# Minibinder replacements against fucolectin-1-like

The target is fucolectin-1-like from Neobatrachia.

Target sequence: MLTYIDNLREEMSRLKTGASNLTVQLERNKQDTSENVALNGVASQSSIFTRASTANKAIDGNLDPEFSSGSCAHTDDDVSPWWRVDLLQPYKISRVIITNRGDCCWDRLAGASILIGNSPENNGNNNPRCAVISSIQNRGTLYFQCNNMVGQYVNIVIGGKQQHLSLCEVQVFGVPAMG

Starting binder: NSSDPDGMTDEQQKAFIKKFYEKVEKDLKEYKKTGKNKEQAFIVLVNFLEYLKKTNLDKKEKDRIADKLFKILQ

Predicted structure:
């Protein structure tokens, strides 16, 4: 009688542990299947350098880092230039990936802020900061963990100086915040 | 020099213009030869011509460079 009850307790414990492990794995898999939500967004920026360098070039899925190819968003020499994507709804944003300009001038992105939030005020440039782009390692593809910050707007801003902002792609990975 | 379109030194700008020109020339010649990739070749051409307008090269030099590229399409 006691041995039978002990066996049932062990079996129930194994089932609870198995169910818990499956729940963790399902949650992990949901996070692993998040998509680049910027592709469906609406981009804008402070100015346009050439007709081929509009804001939408940074969210068109073309990762070519050559400005000459017409694959990059690029501003004029603005004071505090900015670029923004409106994701059209709030997301819990886990990662932002930036393909910097690779044919020159990658250091101009040094010290830029990545901002994530829900406020449209000041073109989204008042939202909380996810990260600051390194002044040491800013060439090529840049990876940022944004810790599930919630935002409809993702901005990149070179604050407090006159500079060009160039971005060949901005990828934003997240899941809908409303759900 | 606020007139420098990309914040380059004169030497860097000359080298970049040459490299950019060579890309446009290559893309136009490949389009002319094959009939393929017209849209991309013209995007690169327009991007170059607008970049060239922003450079400190004089108008005569800009016109000469543009004329060489347009001759490829003739």

All structures and interface effects described here are computed predictions, not measurements.

## Trial 1: K54->I

K54->I is predicted to be strongly deleterious. Binder K54, in helix 2, forms a salt bridge with target D76, packs against target F49 and hydrogen-bonds to its backbone. Isoleucine keeps hydrocarbon bulk but lacks the charged amine, which may explain why no reliable complex is modelled.

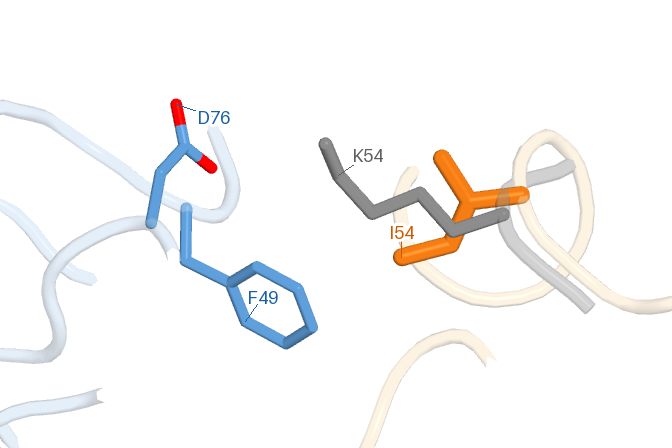
K54->I near target F49 and D76, with the old side chain gray, the new one orange and target residues blue. In every panel, a dashed line is a polar contact in that particular model; the description keeps to bonds found in a majority of the models.

## Trial 2: D4->N

D4->N ranks better and becomes the baseline. The replacement removes a negative charge from the binder's N-terminal loop. Neither residue touches the target consistently, so the contacts do not explain the gain.

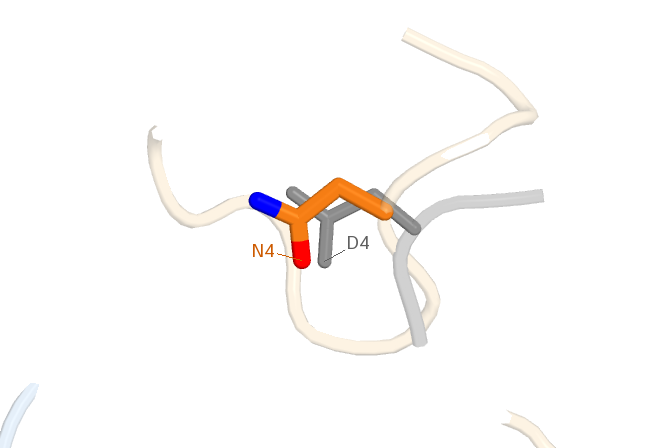
D4->N, with no target residue close enough to draw.

## Trial 3: D6->S/I43->F

D6->S/I43->F is expected to reduce affinity sharply. Binder loop residue D6 forms salt bridges with target R101 and R108 and hydrogen-bonds to target H74, while binder I43, in helix 2, grazes target A52, S69 and G70. Serine gives up the charge pairing and phenylalanine adds bulk. Either could explain the lack of a dependable binding pose.

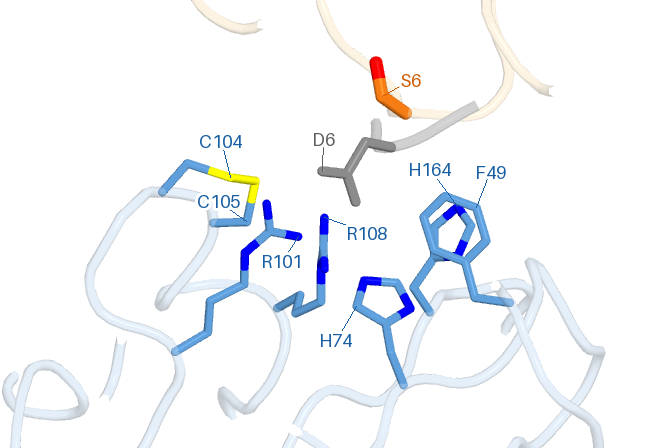
D6->S overlaid on the earlier pose, near target H74, R101 and R108.

## Trial 4: P5->F/I43->N

P5->F/I43->N ranks far worse. In the baseline, binder P5 rests against target F49, and its backbone hydrogen-bonds to target H164. Phenylalanine removes proline's constraint on the loop, while asparagine makes position 43 polar. The variant has no convincing placement on the target, and the two effects cannot be separated.

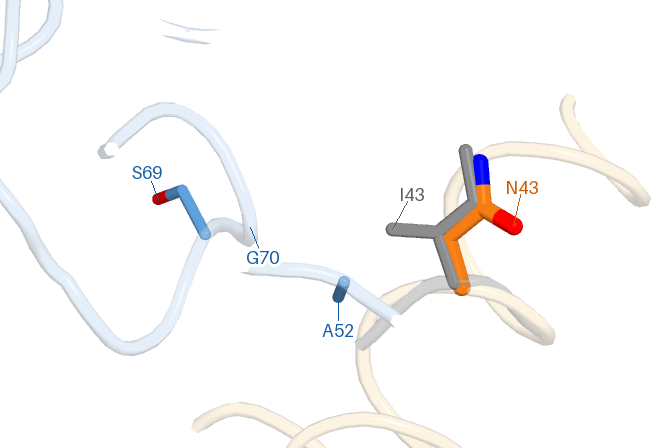
I43->N overlaid on the earlier pose, near target A52, S69 and G70.

## Trial 5: S3->I

S3->I is predicted to be deleterious. Neither side chain at this binder loop position makes lasting target contact, but nearby binder D6 loses its hydrogen bond to target H74. The branched, hydrophobic isoleucine may shift the loop that presents D6.

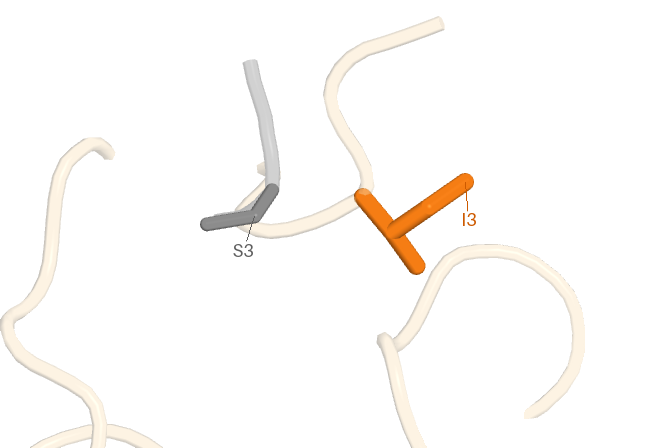
S3->I, with the old binder overlaid on the new pose and no target residue within drawing range.

## Trial 6: P5->D/I43->N

P5->D/I43->N ranks worse. Binder D5 only brushes target H164, losing proline's backbone hydrogen bond and its packing on target F49. Binder N43 sits loosely by target A52, K57, S69 and G70, and binder N47 loses its hydrogen bond to the target S68 backbone. Since trial 4 also carries N43, the milder setback suggests that position 5 tolerates aspartate better than phenylalanine in this pairing.

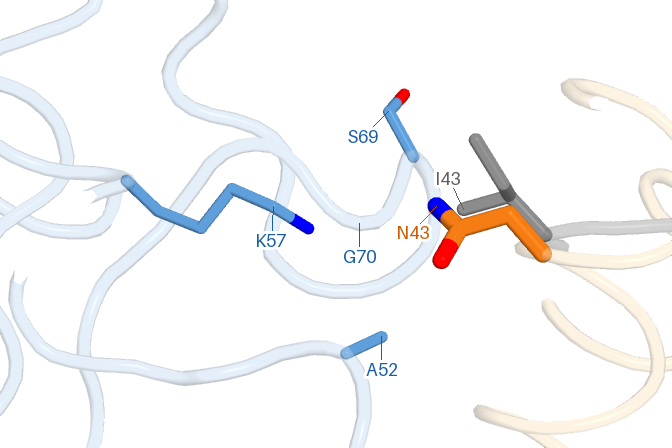
I43->N beside target A52, K57, S69 and G70.

## Trial 7: E50->D/Y51->F

E50->D/Y51->F is expected to enhance affinity, and both helix 2 replacements enter the baseline. Binder D50 preserves glutamate's packing on target T50 and R51, the salt bridge to R51 and the hydrogen bond to its backbone. Binder F51 packs on target F49 as tyrosine does, so the hydroxyl appears dispensable.

Binder V46 now also packs on target R51, while binder K53 comes near that arginine's like charge. The shorter acid may seat the helix more snugly, though neither replacement can be credited alone.

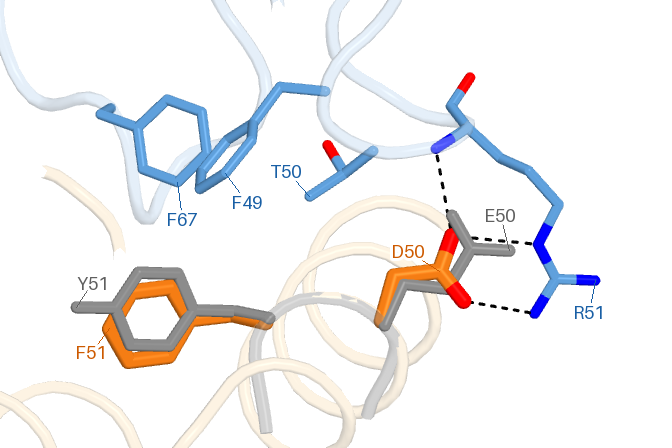
E50->D/Y51->F beside target F49, T50, R51 and F67.

## Trial 8: V46->I

V46->I ranks better and is carried forward. Both valine and isoleucine at this helix 2 position of the binder lie against target R51. The extra carbon plausibly covers more of the arginine's aliphatic stem, although no new contact partner appears.

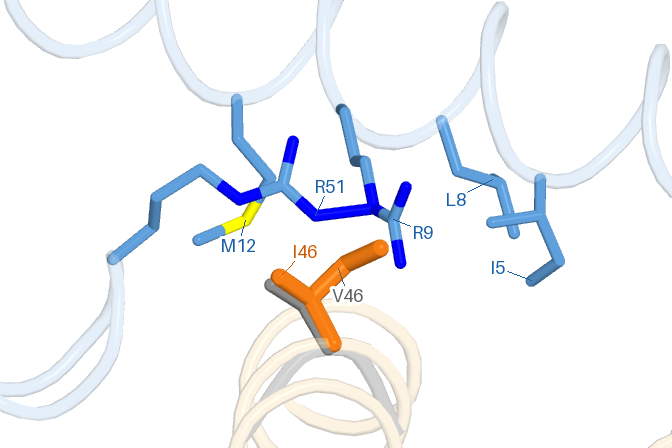
V46->I near target R51, I5, L8, R9 and M12, with the old binder overlaid on the new pose.

## Trial 9: K23->Y/K54->F

A large drop in affinity is predicted for K23->Y/K54->F. Binder K23, in helix 1, lies against target S68 and S69, where a rigid ring may fit poorly. Phenylalanine at binder position 54 cannot pair with target D76. As in trial 1, no trustworthy complex emerges, but here the tyrosine may share responsibility.

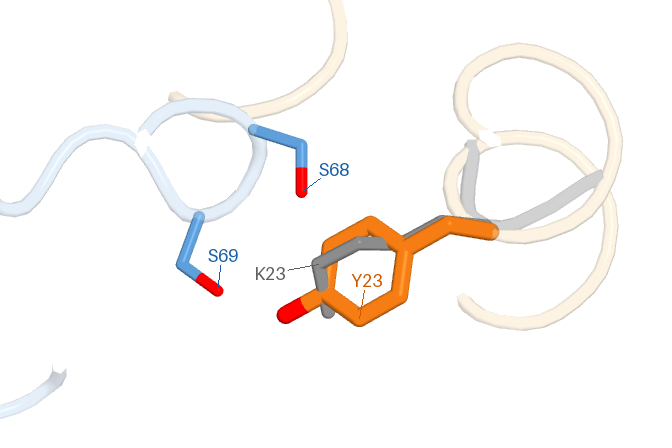
K23->Y overlaid on the earlier pose, near target S68 and S69.

## Trial 10: E22->K/T55->S

E22->K/T55->S is predicted to be beneficial and gives the new baseline. Binder positions 22, in helix 1, and 55, in the loop after helix 2, have no persistent target contacts before or after. However, binder K53 no longer sits close to target R51. Relief of that repulsion could explain the gain, though which replacement is responsible is unclear.

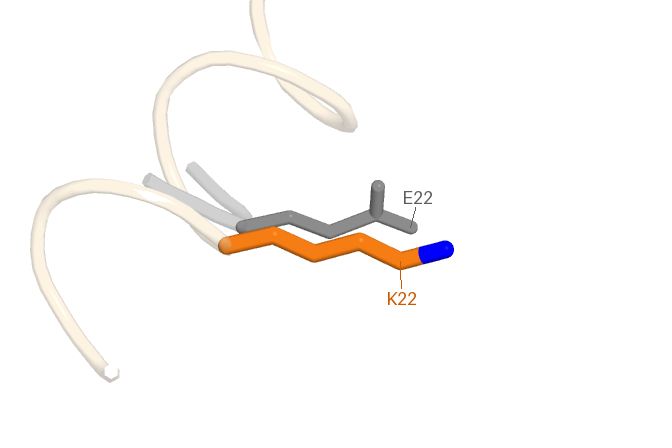
E22->K, with no target residue near enough to show.

## Trial 11: S2->D/D50->A

S2->D/D50->A ranks much worse. Binder S2, in the N-terminal loop, has no stable target partner, whereas binder D50 packs on target T50 and pairs with target R51. Losing that carboxylate is the likelier reason the binding pose becomes uncertain, although the added charge at position 2 is not tested alone.

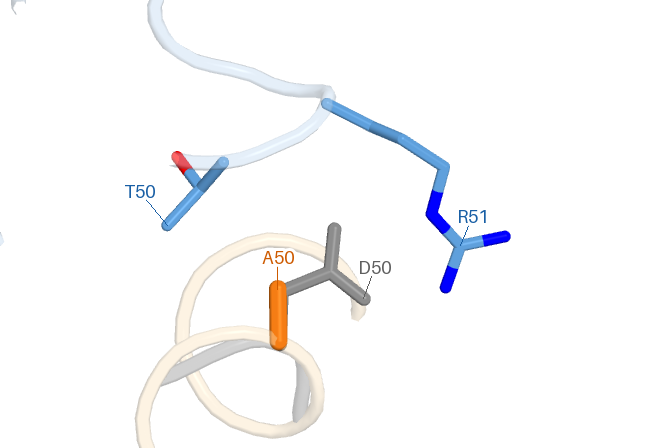
D50->A overlaid on the earlier pose, near target T50 and R51.

## Trial 12: Q40->E/N47->M

Q40->E/N47->M is expected to reduce affinity greatly. Both replacements remove amides from binder helix 2. Binder Q40 hydrogen-bonds to the target S69 backbone. Binder N47 hydrogen-bonds to target T50 and the backbone of F67 and S68, and packs on target A52 and F67. Glutamate loses the amide donor and methionine cannot sustain such a polar network, so either may account for the absence of a credible pose.

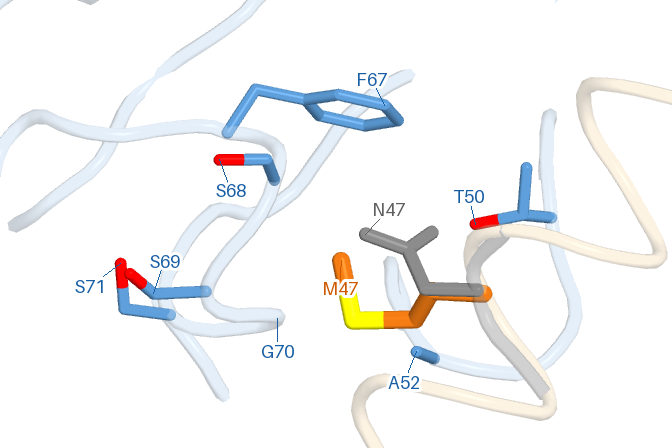
N47->M overlaid on the earlier pose, near target T50, A52, F67 and S68.

## Trial 13: K54->D

K54->D ranks far worse. Binder K54 packs on target F49 and pairs with target D76, whereas aspartate is shorter and would repel D76. Again no reliable complex is modelled. Taken with the isoleucine and phenylalanine variants, this suggests that the site needs a long, positively charged side chain.

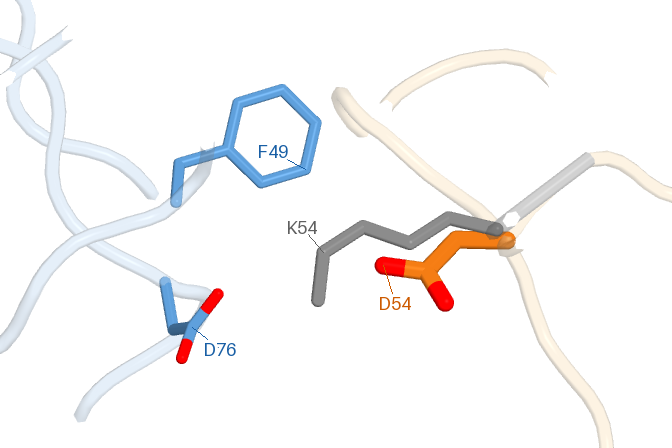
K54->D beside target F49 and D76.

## Trial 14: F20->Y

F20->Y is predicted to be highly deleterious. Binder F20, in helix 1, packs on target S68. Tyrosine keeps that contact and also reaches target F67, but binder N47 loses its hydrogen bond to the S68 backbone. The added hydroxyl may disturb the N47 network at a cost the extra packing does not repay.

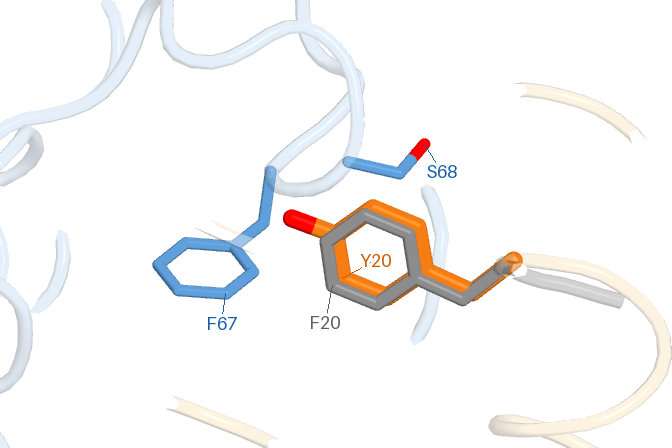
F20->Y beside target F67 and S68.

## Trial 15: I43->F

I43->F on its own ranks much worse. In the current baseline, binder I43 packs against target G70, whereas phenylalanine only skims target A52. The hydrogen bond from binder N47 to the target S68 backbone is again lost, suggesting that the ring fits poorly beside this loop. This replacement could therefore have contributed to the result of trial 3, on an earlier baseline.

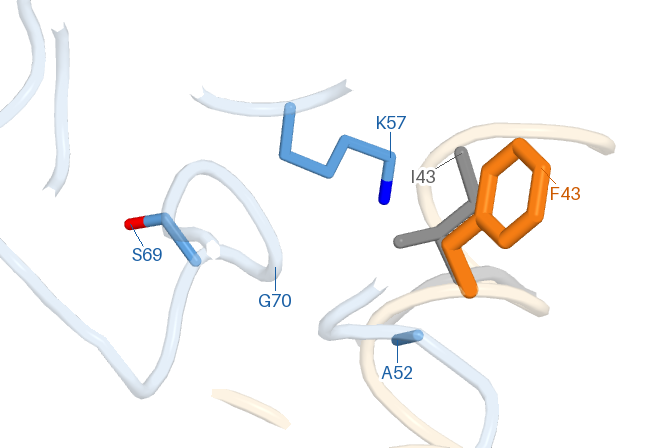
I43->F beside target A52, K57, S69 and G70.

## Final design

The best design is the baseline from trial 10, carrying D4->N/E22->K/V46->I/E50->D/Y51->F/T55->S. It ranks far better than the starting binder, and its interface is predicted with confidence.

Final binder: NSSNPDGMTDEQQKAFIKKFYKKVEKDLKEYKKTGKNKEQAFIVLINFLDFLKKSNLDKKEKDRIADKLFKILQ

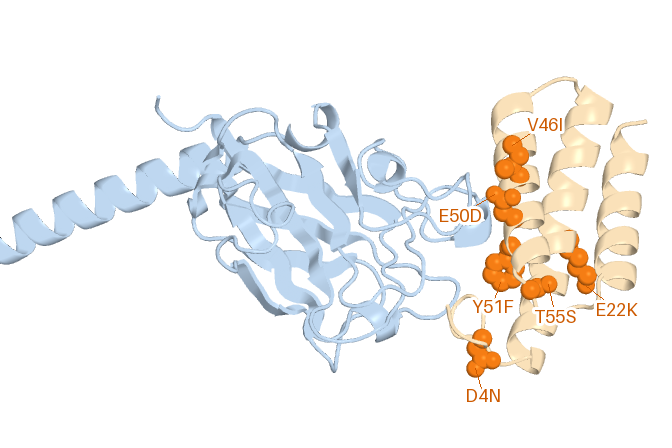
The final complex, with the target pale blue, the binder pale orange and side chains that differ from the start as orange spheres.

## What this target wants from a binder

The predictions favor complementary charges: binder K54 against target D76, an acid at binder position 50 against target R51, and binder D6 against target R101 and R108. Support is clearest for K54, since the acids are removed only alongside other replacements.

They also favor keeping binder amides Q40 and N47 along target residues 67 to 69. The N47 hydrogen bond to the S68 backbone disappears in several lower-ranking variants, so the neighboring packing seems to matter, with phenylalanine preferred at binder position 20 and isoleucine at 43. Binder I46 suits the stem of target R51, and binder F51 suits target F49. Binder F16 on target D103, K23 on target S68 and S69, and V44 on target S69 complete the modelled surface, though their individual contributions are untested.

The predictions disfavor a hydrophobic or acidic residue at binder position 54, a hydroxyl on the ring at 20, an aromatic ring at 43 and isoleucine at 3. They also hint that keeping binder P5 and holding positive charge away from target R51 are helpful.